The starting design is an 88-residue minibinder, a three-stranded sheet and a helix, that sits against an AraC family ligand binding domain-containing protein from Bacilli. All structures and outcomes described here are computed predictions, and none has been checked by experiment.

Target sequence: MKSYVFTPNPSEKDIDTSLKEITEHGQSLFPIAVHFTNHNEYRKNMIHMHWHREMEILYVSRGVMEVKIEGNSYIAEEGDILFISPNQLHGAVSYNNSPCAFFAIVFDSFFIESHFSDLIQQSYIDSIIESPSKHIMHATNELPNIADLRNYVVKIIDEFALKEPFFELSLKAHLLLFFKNLYINKEKLFRHDQYTDSKNELNSYKCKKIVVNVLLL

Starting binder: DEENRQILTVVAYVILPRDPDTGQDYIIIPIKISVTTARGTTVLARLTFVFKRDPEKDGLTDDQVFDRIEPLIIRLAEAVAAALRAAQ

A model of the two together, with the target as the first chain:
């Protein structure tokens, strides 16, 4: 990894009393940001428990940390990738006081959505962004295509830091390719939450889906 | 019939997370509002409501929380539908 300057993850003071993060990630027309945290000392919290509308990809570049998402804990080791769905309560703490370094790619779903719902939106993007309980993903070395996921994550990080001409296009393209590779393995990735059955995906003890349809004409 | 239909859809997820560090329970409700026609579906809005919760003090089970929220989502959908009809 080249030596780049990234903004740090938001601090405790950037989180309101409802645990909503109040920091903007990116800009309204380009709503994506990359944060880097290098934790070499013993600290209790590396990411304070919070939520935001933005989606988040965590990439552990060195060491190990414990990531908490909703009611679950994940031991994230070097090279691991976690995907956090919109509005999921999450945070990260030191694992056995071990040092770690990690990147957080935080972006609004608008960045990858269609303005009009097309086949791609309906078939792939909606399923990734709409069901928080279904999108707990922890990709480790056990995943056959982990190298592809890592490749796209690193490309996004490098492009965001370098900002060479037209990087906005390639950033979006690599993010879409990341989700393609996530989708290829969604059944295996959701099995990392293996004690969750189909009831826990939509009608779990901690989540319920409500759908209301109203005929306008 | 279906070729001329416009359908408003409101999808809400009621999420009851607990902060493992403090033990504080929350209610988080992400909502997507869309309209579907023969041409496809247009997303009109996304919004999220958040509340703090204390199950030991409010005396509500998770199911009772869901039951109290569901009619609010129905009323939201009806209000949006009324506004869209008025704009035609």
């Amino acid at each position: 990894m080249k030596s780049y300057v990234f903004t740090p993850n938001p601090s405790e003071k950037d989180i309101d009393t409802s645990l909503k993060e109040i920091t903007e990630h990116g800009q309204s027309l380009f709503p994506i940001a990359v944060h880097f945290t290098n934790h070499n000392e013993y600290r209790k919290n590396m990411i304070h428990m919070h939520w935001h509308r933005e989606m988040e990809i965590l990439y552990v570049s060195r060491g190990v940390m414990e990531v908490k998402i909703e009611g679950n804990s994940y031991i994230a080791e070097e090279g691991d990738i976690l995907f956090i769905s919109p509005n999921q309560l999450h945070g990260a703490v030191s694992y056995n006081n071990s040092p770690c370094a990690f990147f957080a790619i935080v972006f609004d779903s608008f960045f990858i959505e269609s303005h009009f719902s097309d086949l791609i939106q309906q078939s792939y993007i909606d399923s990734i962004i709409e069901s928080p309980s279904k999108h707990i993903m922890h990709a480790t070395n056990e995943l056959p295509n982990i190298a592809d996921l890592r490749n796209y994550v690193v490309k996004i990080i490098d492009e965001f830091a370098l900002k060479e001409p037209f990087f906005e296009l390639s950033l979006k393209a690599h993010l879409l390719l990341f989700f393609k590779n996530l989708y290829i393995n969604k059944e295996k990735l959701f099995r990392h939450d293996q004690y969750t059955d189909s009831k826990n995906e939509l009608n779990s003890y901690k989540c319920k889906k409500i759908v209301v349809n109203v005929l306008l004409l | 019939d279906e070729e001329n239909r416009q359908i408003l859809t409101v999808v809400a997820y009621v999420i009851l997370p607990r902060d493992p560090d403090t033990g504080q329970d929350y209610i988080i409700i992400p909502i997507k509002i869309s309209v579907t026609t023969a041409r496809g579906t247009t997303v009109l809005a996304r919004l999220t409501f958040v509340f703090k919760r204390d199950p030991e003090k409010d005396g509500l089970t998770d199911d009772q929380v869901f039951d109290r929220i569901e009619p609010l989502i129905i009323r939201l959908a009806e209000a949006v539908a009324a506004a869209l009809r008025a704009a035609q």

The binder's first strand runs antiparallel to the target's C-terminal strand. Binder Q6, L8, V10, A12, V14 and L16 form backbone hydrogen bonds with target L216, V214, V212, I210, K208 and K206, respectively. The binder's helix covers the same stretch, while its second and third strands reach target W51 and N87. Each mutant is made from and compared with the current lead, initially this design, and substitutions always refer to the binder.

The first mutant, T48V, replaces a third-strand threonine that lies against target W51 and N87 and hydrogen bonds to the latter. It scores level with the starting design and is not kept. Valine retains W51 but has no hydroxyl for N87, and a backbone bond from binder T41 to target S117 also disappears. Neither bond seems essential.

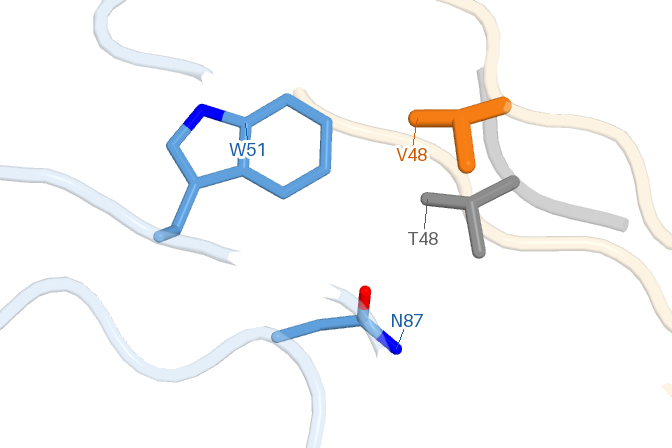
T48V beside target W51 and N87, with the old side chain in gray, the new one in orange and target residues in blue. The close-ups each come from a single predicted structure, whose polar contacts are dashed; a bond that most other predictions lack is treated as absent in the text.

I28V shortens a second-strand residue that also touches target W51. This mutant scores above the starting design and becomes the current lead. Valine has no stable target contact, but binder R46 no longer sits close to target R53. Relief of that repulsion may account for the gain better than anything valine does directly.

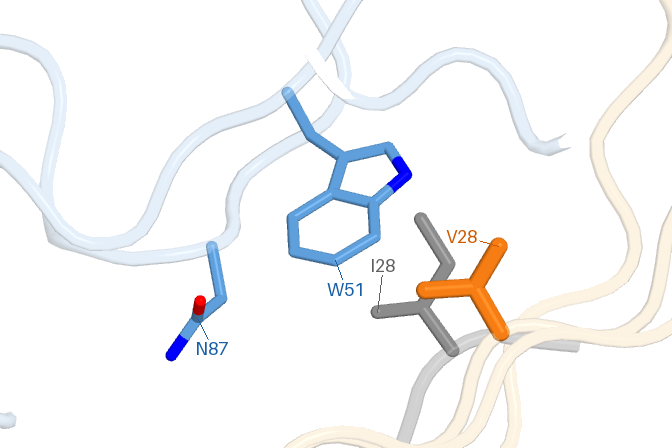
I28V with target W51 and N87.

P30M, R46A and I74M change a second-strand proline against target N87, a third-strand arginine paired with target E113, and a helix residue grazing target V212. The result is about even, so the current lead stays. M30 reaches target W51 as well as N87, A46 gives up the salt bridge, and M74 remains peripheral. Added packing may offset the lost charge pair, though the effects cannot be separated.

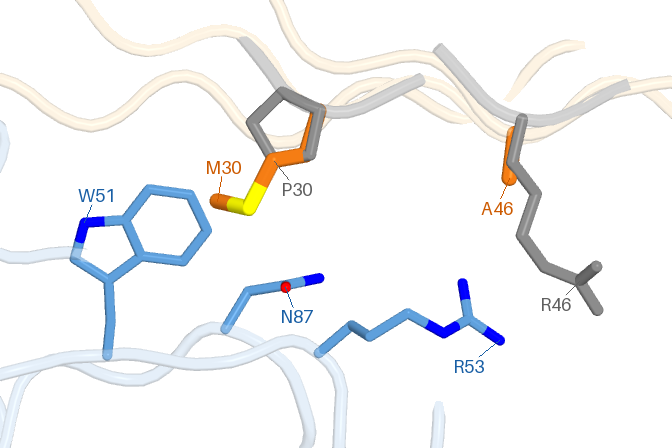
R46A and P30M with target W51, R53 and N87, the old binder overlaid on the new pose.

T9W, V11W and L16M all fall in the first strand, where T9 hydrogen bonds to target N213, V11 rests on target K209 and V211, and L16 pairs with the backbone of target K206. The mutant scores far below the current lead. It cannot be placed reliably on the target, so its contacts are unknown. Two tryptophans side by side on one face could plausibly crowd the strand pairing.

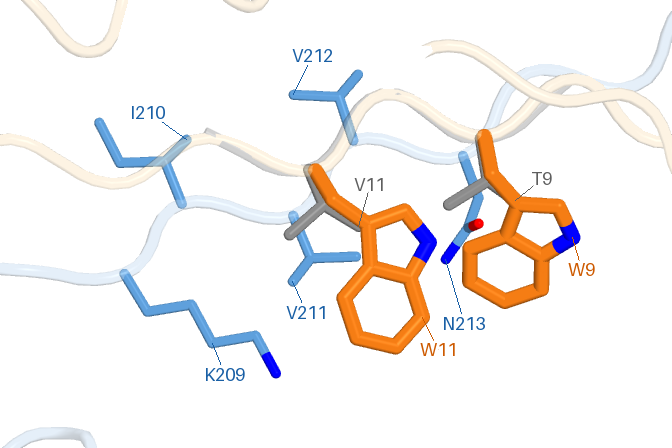
V11W and T9W overlaid on the earlier design's pose, with target K209 through N213.

The next mutant combines I7V, V10A, V50A and E70K. In the first strand, I7 touches target N213 and V10 pairs with target V212. Third-strand V50 meets target S18 and W51, and the binder's helical E70 lies on target I210 and forms a salt bridge with target K208. Together they score below the current lead. The first-strand contacts survive, but A50 loses S18 and K70 loses the salt bridge. Reversing a charge beside a target lysine is a likely cost, as is trimming three hydrophobic side chains.

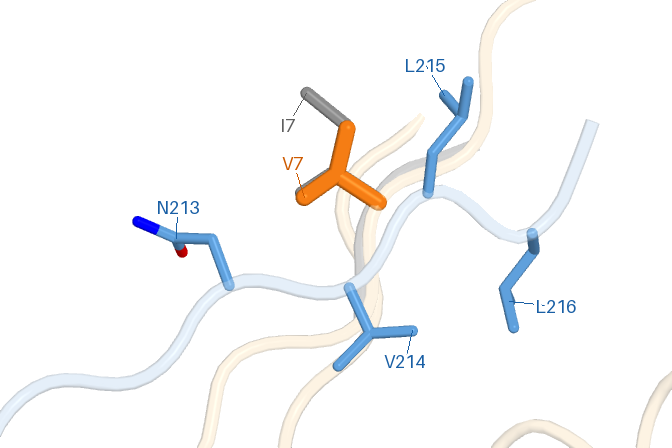
I7V with target N213 through L216, the old binder overlaid on the new pose.

V50L, D67M and I73A alter that same valine by target S18 and W51, plus two helix residues: D67, which skims target K208, and I73, which covers target I210. This combination also scores below the current lead. The binder shifts, L50 finds no lasting partner, and binder Y26 leaves target S18 and L19. A73 hardly reaches I210, suggesting that thinner packing under the helix contributes.

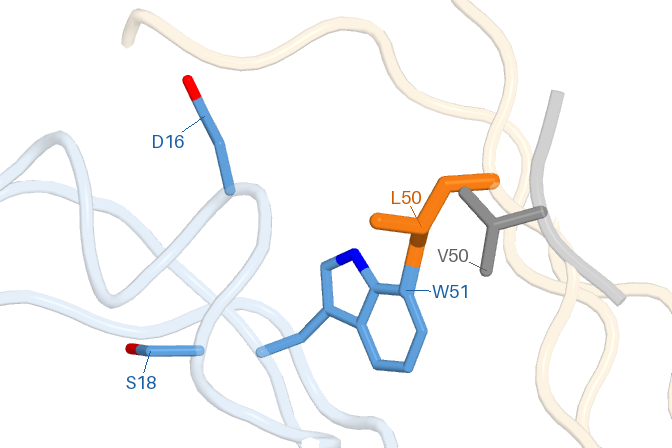
V50L with target D16, S18 and W51.

D1S, P30K and T48V involve the free N-terminus, the proline against target N87, and the threonine contacting target W51 and N87. The mutant scores above the current lead, and all three substitutions carry forward. K30 forms a salt bridge with target E70 and a hydrogen bond to the backbone of N87. V48 lies against W51 and N87, while S1 stays free. Since T48V alone was neutral earlier, the lysine's new polar contacts are the likeliest explanation, although P30K is not tested by itself.

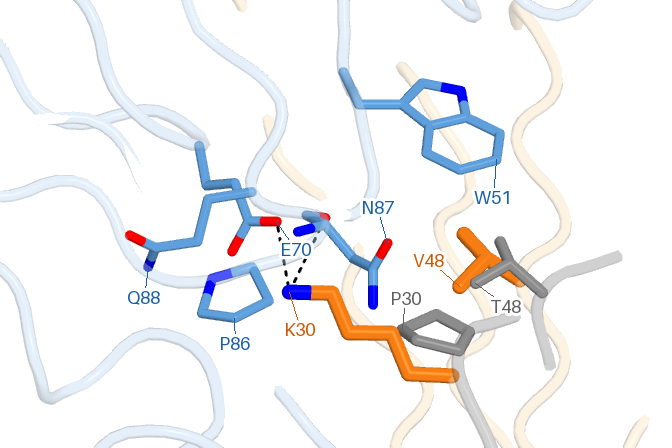
T48V and P30K with target W51, E70, P86, N87 and Q88.

Y13N replaces a first-strand tyrosine that leans on target P132 and K209 and hydrogen bonds to that lysine. On its own, it drops the design far below the current lead. Asparagine only brushes target K208 and K209, and binder D19 loses its salt bridge with target K68. The aromatic ring probably supplies reach and packing surface that a short amide cannot.

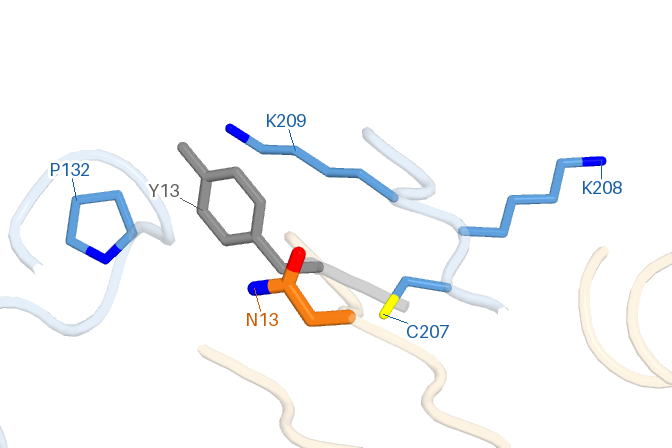
Y13N with target P132, C207, K208 and K209.

T36S removes a methyl group from a second-strand residue with no regular target contact. It scores essentially the same and is not adopted. Serine likewise stays clear of the target, consistent with a position that contributes little to the interface.

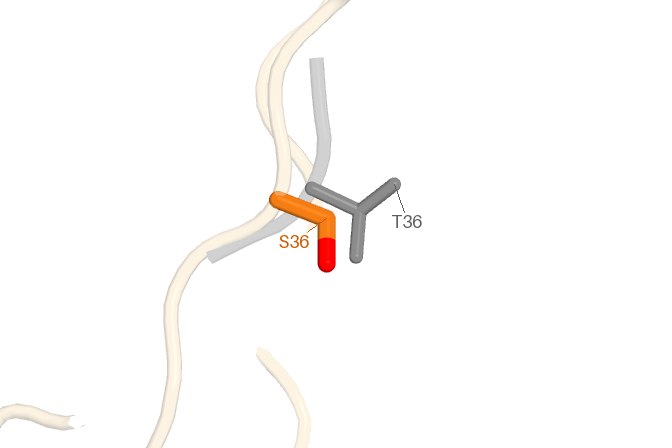
T36S, with no target residue near enough to draw.

L84E puts an acid in place of a helix leucine that meets target L216. The mutant scores below the current lead. Glutamate still touches L216, but a carboxylate is presumably a poorer neighbor for a hydrophobic side chain. Farther away, the salt bridge from binder D19 to target K68 is lost.

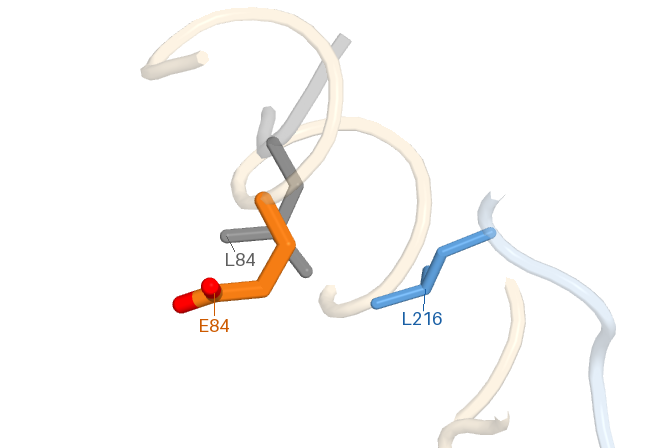
L84E with target L216.

V10L, P17N and V50M change the valine paired with target V212, a first-strand proline against target E70, and the valine now nestled among target L19, W51 and L89. This set lands below the current lead. L10 keeps its backbone bond, but the pose moves: N17 and M50 make only glancing contacts around target E130, and binder D19 and P20 leave target K68. Proline's rigidity or valine's compact shape may help seat this part of the sheet.

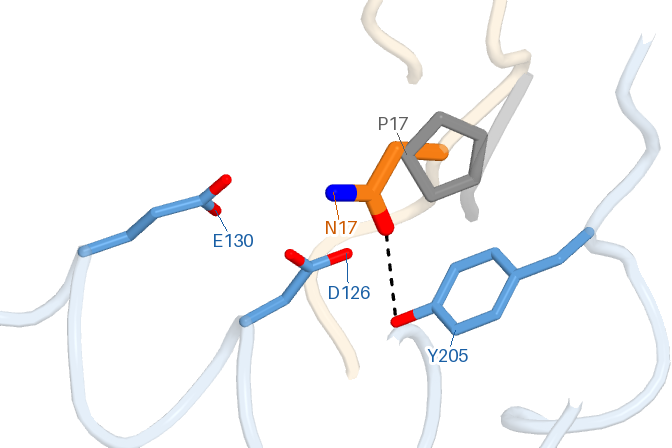
P17N with target D126, E130 and Y205, the old binder overlaid on the new pose.

D25R, V28I, E56D and T61S come as a group. Only V28 has a consistent contact, with target L89; D25 in the second strand and the loop residues E56 and T61 have none. Scoring above the current lead, the mutant takes its place with all four substitutions. The restored isoleucine spans target L89 and E70, and the other three still have no stable partner. Position 28 now faces different neighbors than when shortening it helped, so its preferred size may depend on context. Indirect effects from the other substitutions remain possible.

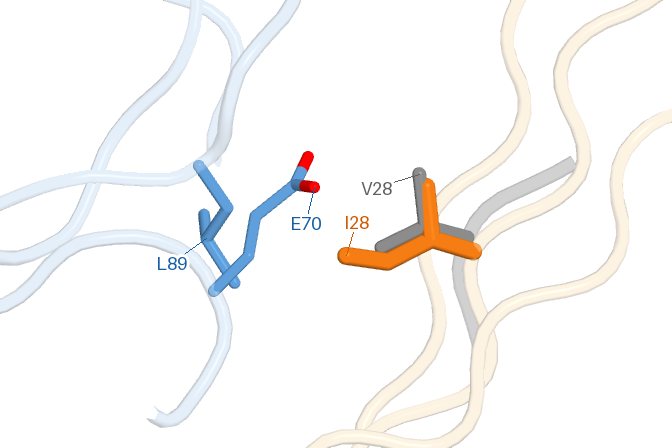
V28I with target E70 and L89.

Q6R, P17V, K32R and F66L are spread across the interface. Q6, just before the first strand, contacts target L216 and L217; P17 touches target E70 and Y205; second-strand K32 pairs with target E130; and helical F66 covers target S198, K206, C207 and K208. The mutant scores far below the current lead. R32 preserves its salt bridge and R6 its backbone bond, but R6 loses L217, V17 loses Y205, and L66 retains only K208. Binder D63 also loses a salt bridge with target K199. Removing the broad phenylalanine ring may be the largest of several costs.

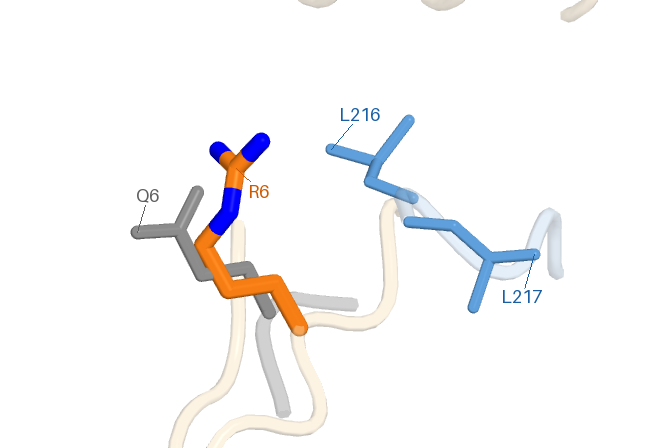
Q6R with target L216 and L217.

T9L, F66M, A77Y and A81Y replace the threonine bonded to target N213, the phenylalanine over target S198 and K206 through K208, and two helix alanines facing target V212 and V214. The result is far below the current lead, and no dependable binding geometry emerges. Tyrosines may be too large for the space between helix and target strand, and leucine cannot supply threonine's side-chain hydrogen bond, but no single cause is established.

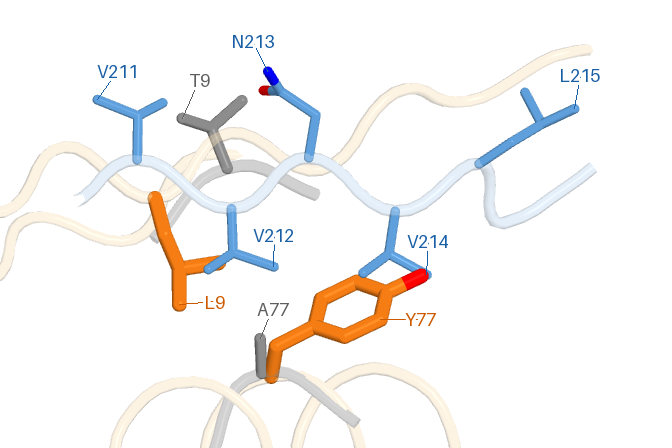
T9L and A77Y overlaid on the earlier design's pose, with target V211 through L215.

V11K introduces a positive charge where valine rests on target K209 and V211. It scores on a par with the current lead, which is retained. Lysine keeps both contacts despite the like charge of K209, while binder D63 loses its bridge to target K199. The lysine's hydrocarbon stem probably stands in for valine.

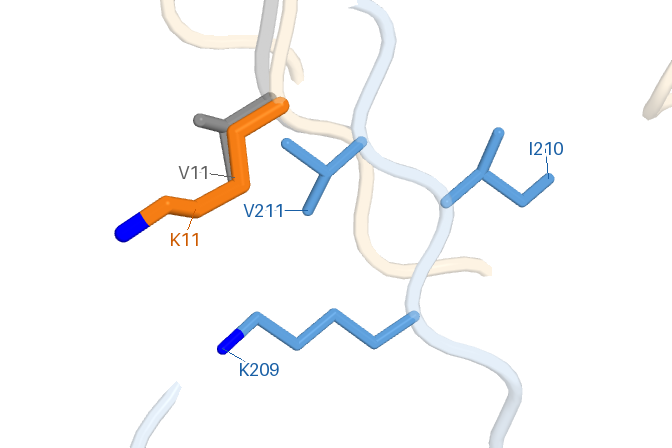
V11K with target K209, I210 and V211.

A12W, I15K and L16Y alter first-strand residues that, respectively, pair with target I210, touch target Y205 and pair with target K206. This mutant scores far below the current lead. The strand slips by two residues, so W12 bonds to target K208, Y16 to target S204 and binder Q6 to target V214. K15 gains salt bridges with target E70 and D193, evidently without making up the difference. The bulky aromatics may not fit the original alignment.

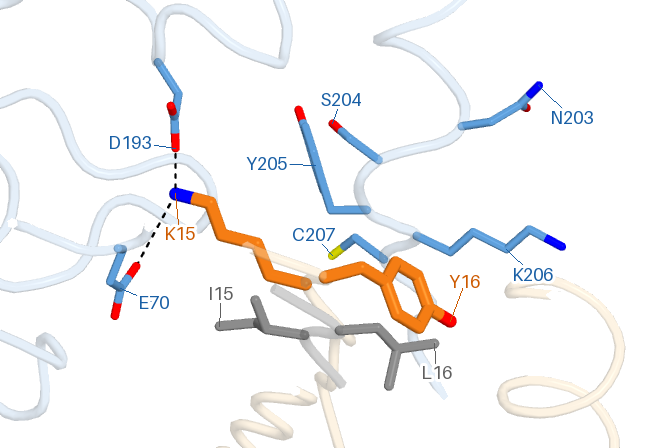
I15K and L16Y with target E70, D193 and N203 through C207.

The best design overall is the lead produced by D25R, V28I, E56D and T61S. It scores far above the starting design and has a confidently predicted interface. Because position 28 returns to isoleucine, its net substitutions are D1S, D25R, P30K, T48V, E56D and T61S.

Final binder: SEENRQILTVVAYVILPRDPDTGQRYIIIKIKISVTTARGTTVLARLVFVFKRDPDKDGLSDDQVFDRIEPLIIRLAEAVAAALRAAQ

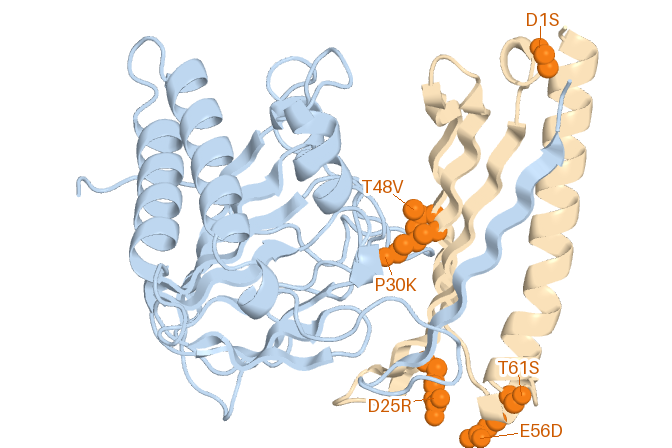
The final complex, with the target in pale blue, the binder in pale orange and side chains that differ from the start as orange spheres.

The predictions favor a binder whose even-numbered residues from 6 to 16 pair in register with target L216 through K206. Among side chains, the clearest evidence supports aromatic Y13 against target P132 and K209, and hydrophobic L84 against target L216. Combined substitutions suggest, less firmly, preserving the rest of the binder's helix face: broad F66, acidic E70 near target K208, I73 over target I210, and small alanines at 77 and 81.

Across the binder's sheet, the favored pattern is a lysine at 30 reaching target E70 and N87, proline at 17, a branched hydrophobic residue at 28, and compact valines at 48 and 50 by target W51. Binder position 11 tolerates lysine and position 36 serine. The predictions argue against shrinking Y13, placing an acid at 84, or loading new bulky aromatics onto the pairing strand or the helix alanines, since mutants carrying such aromatics either slip out of register or lose a well-defined pose.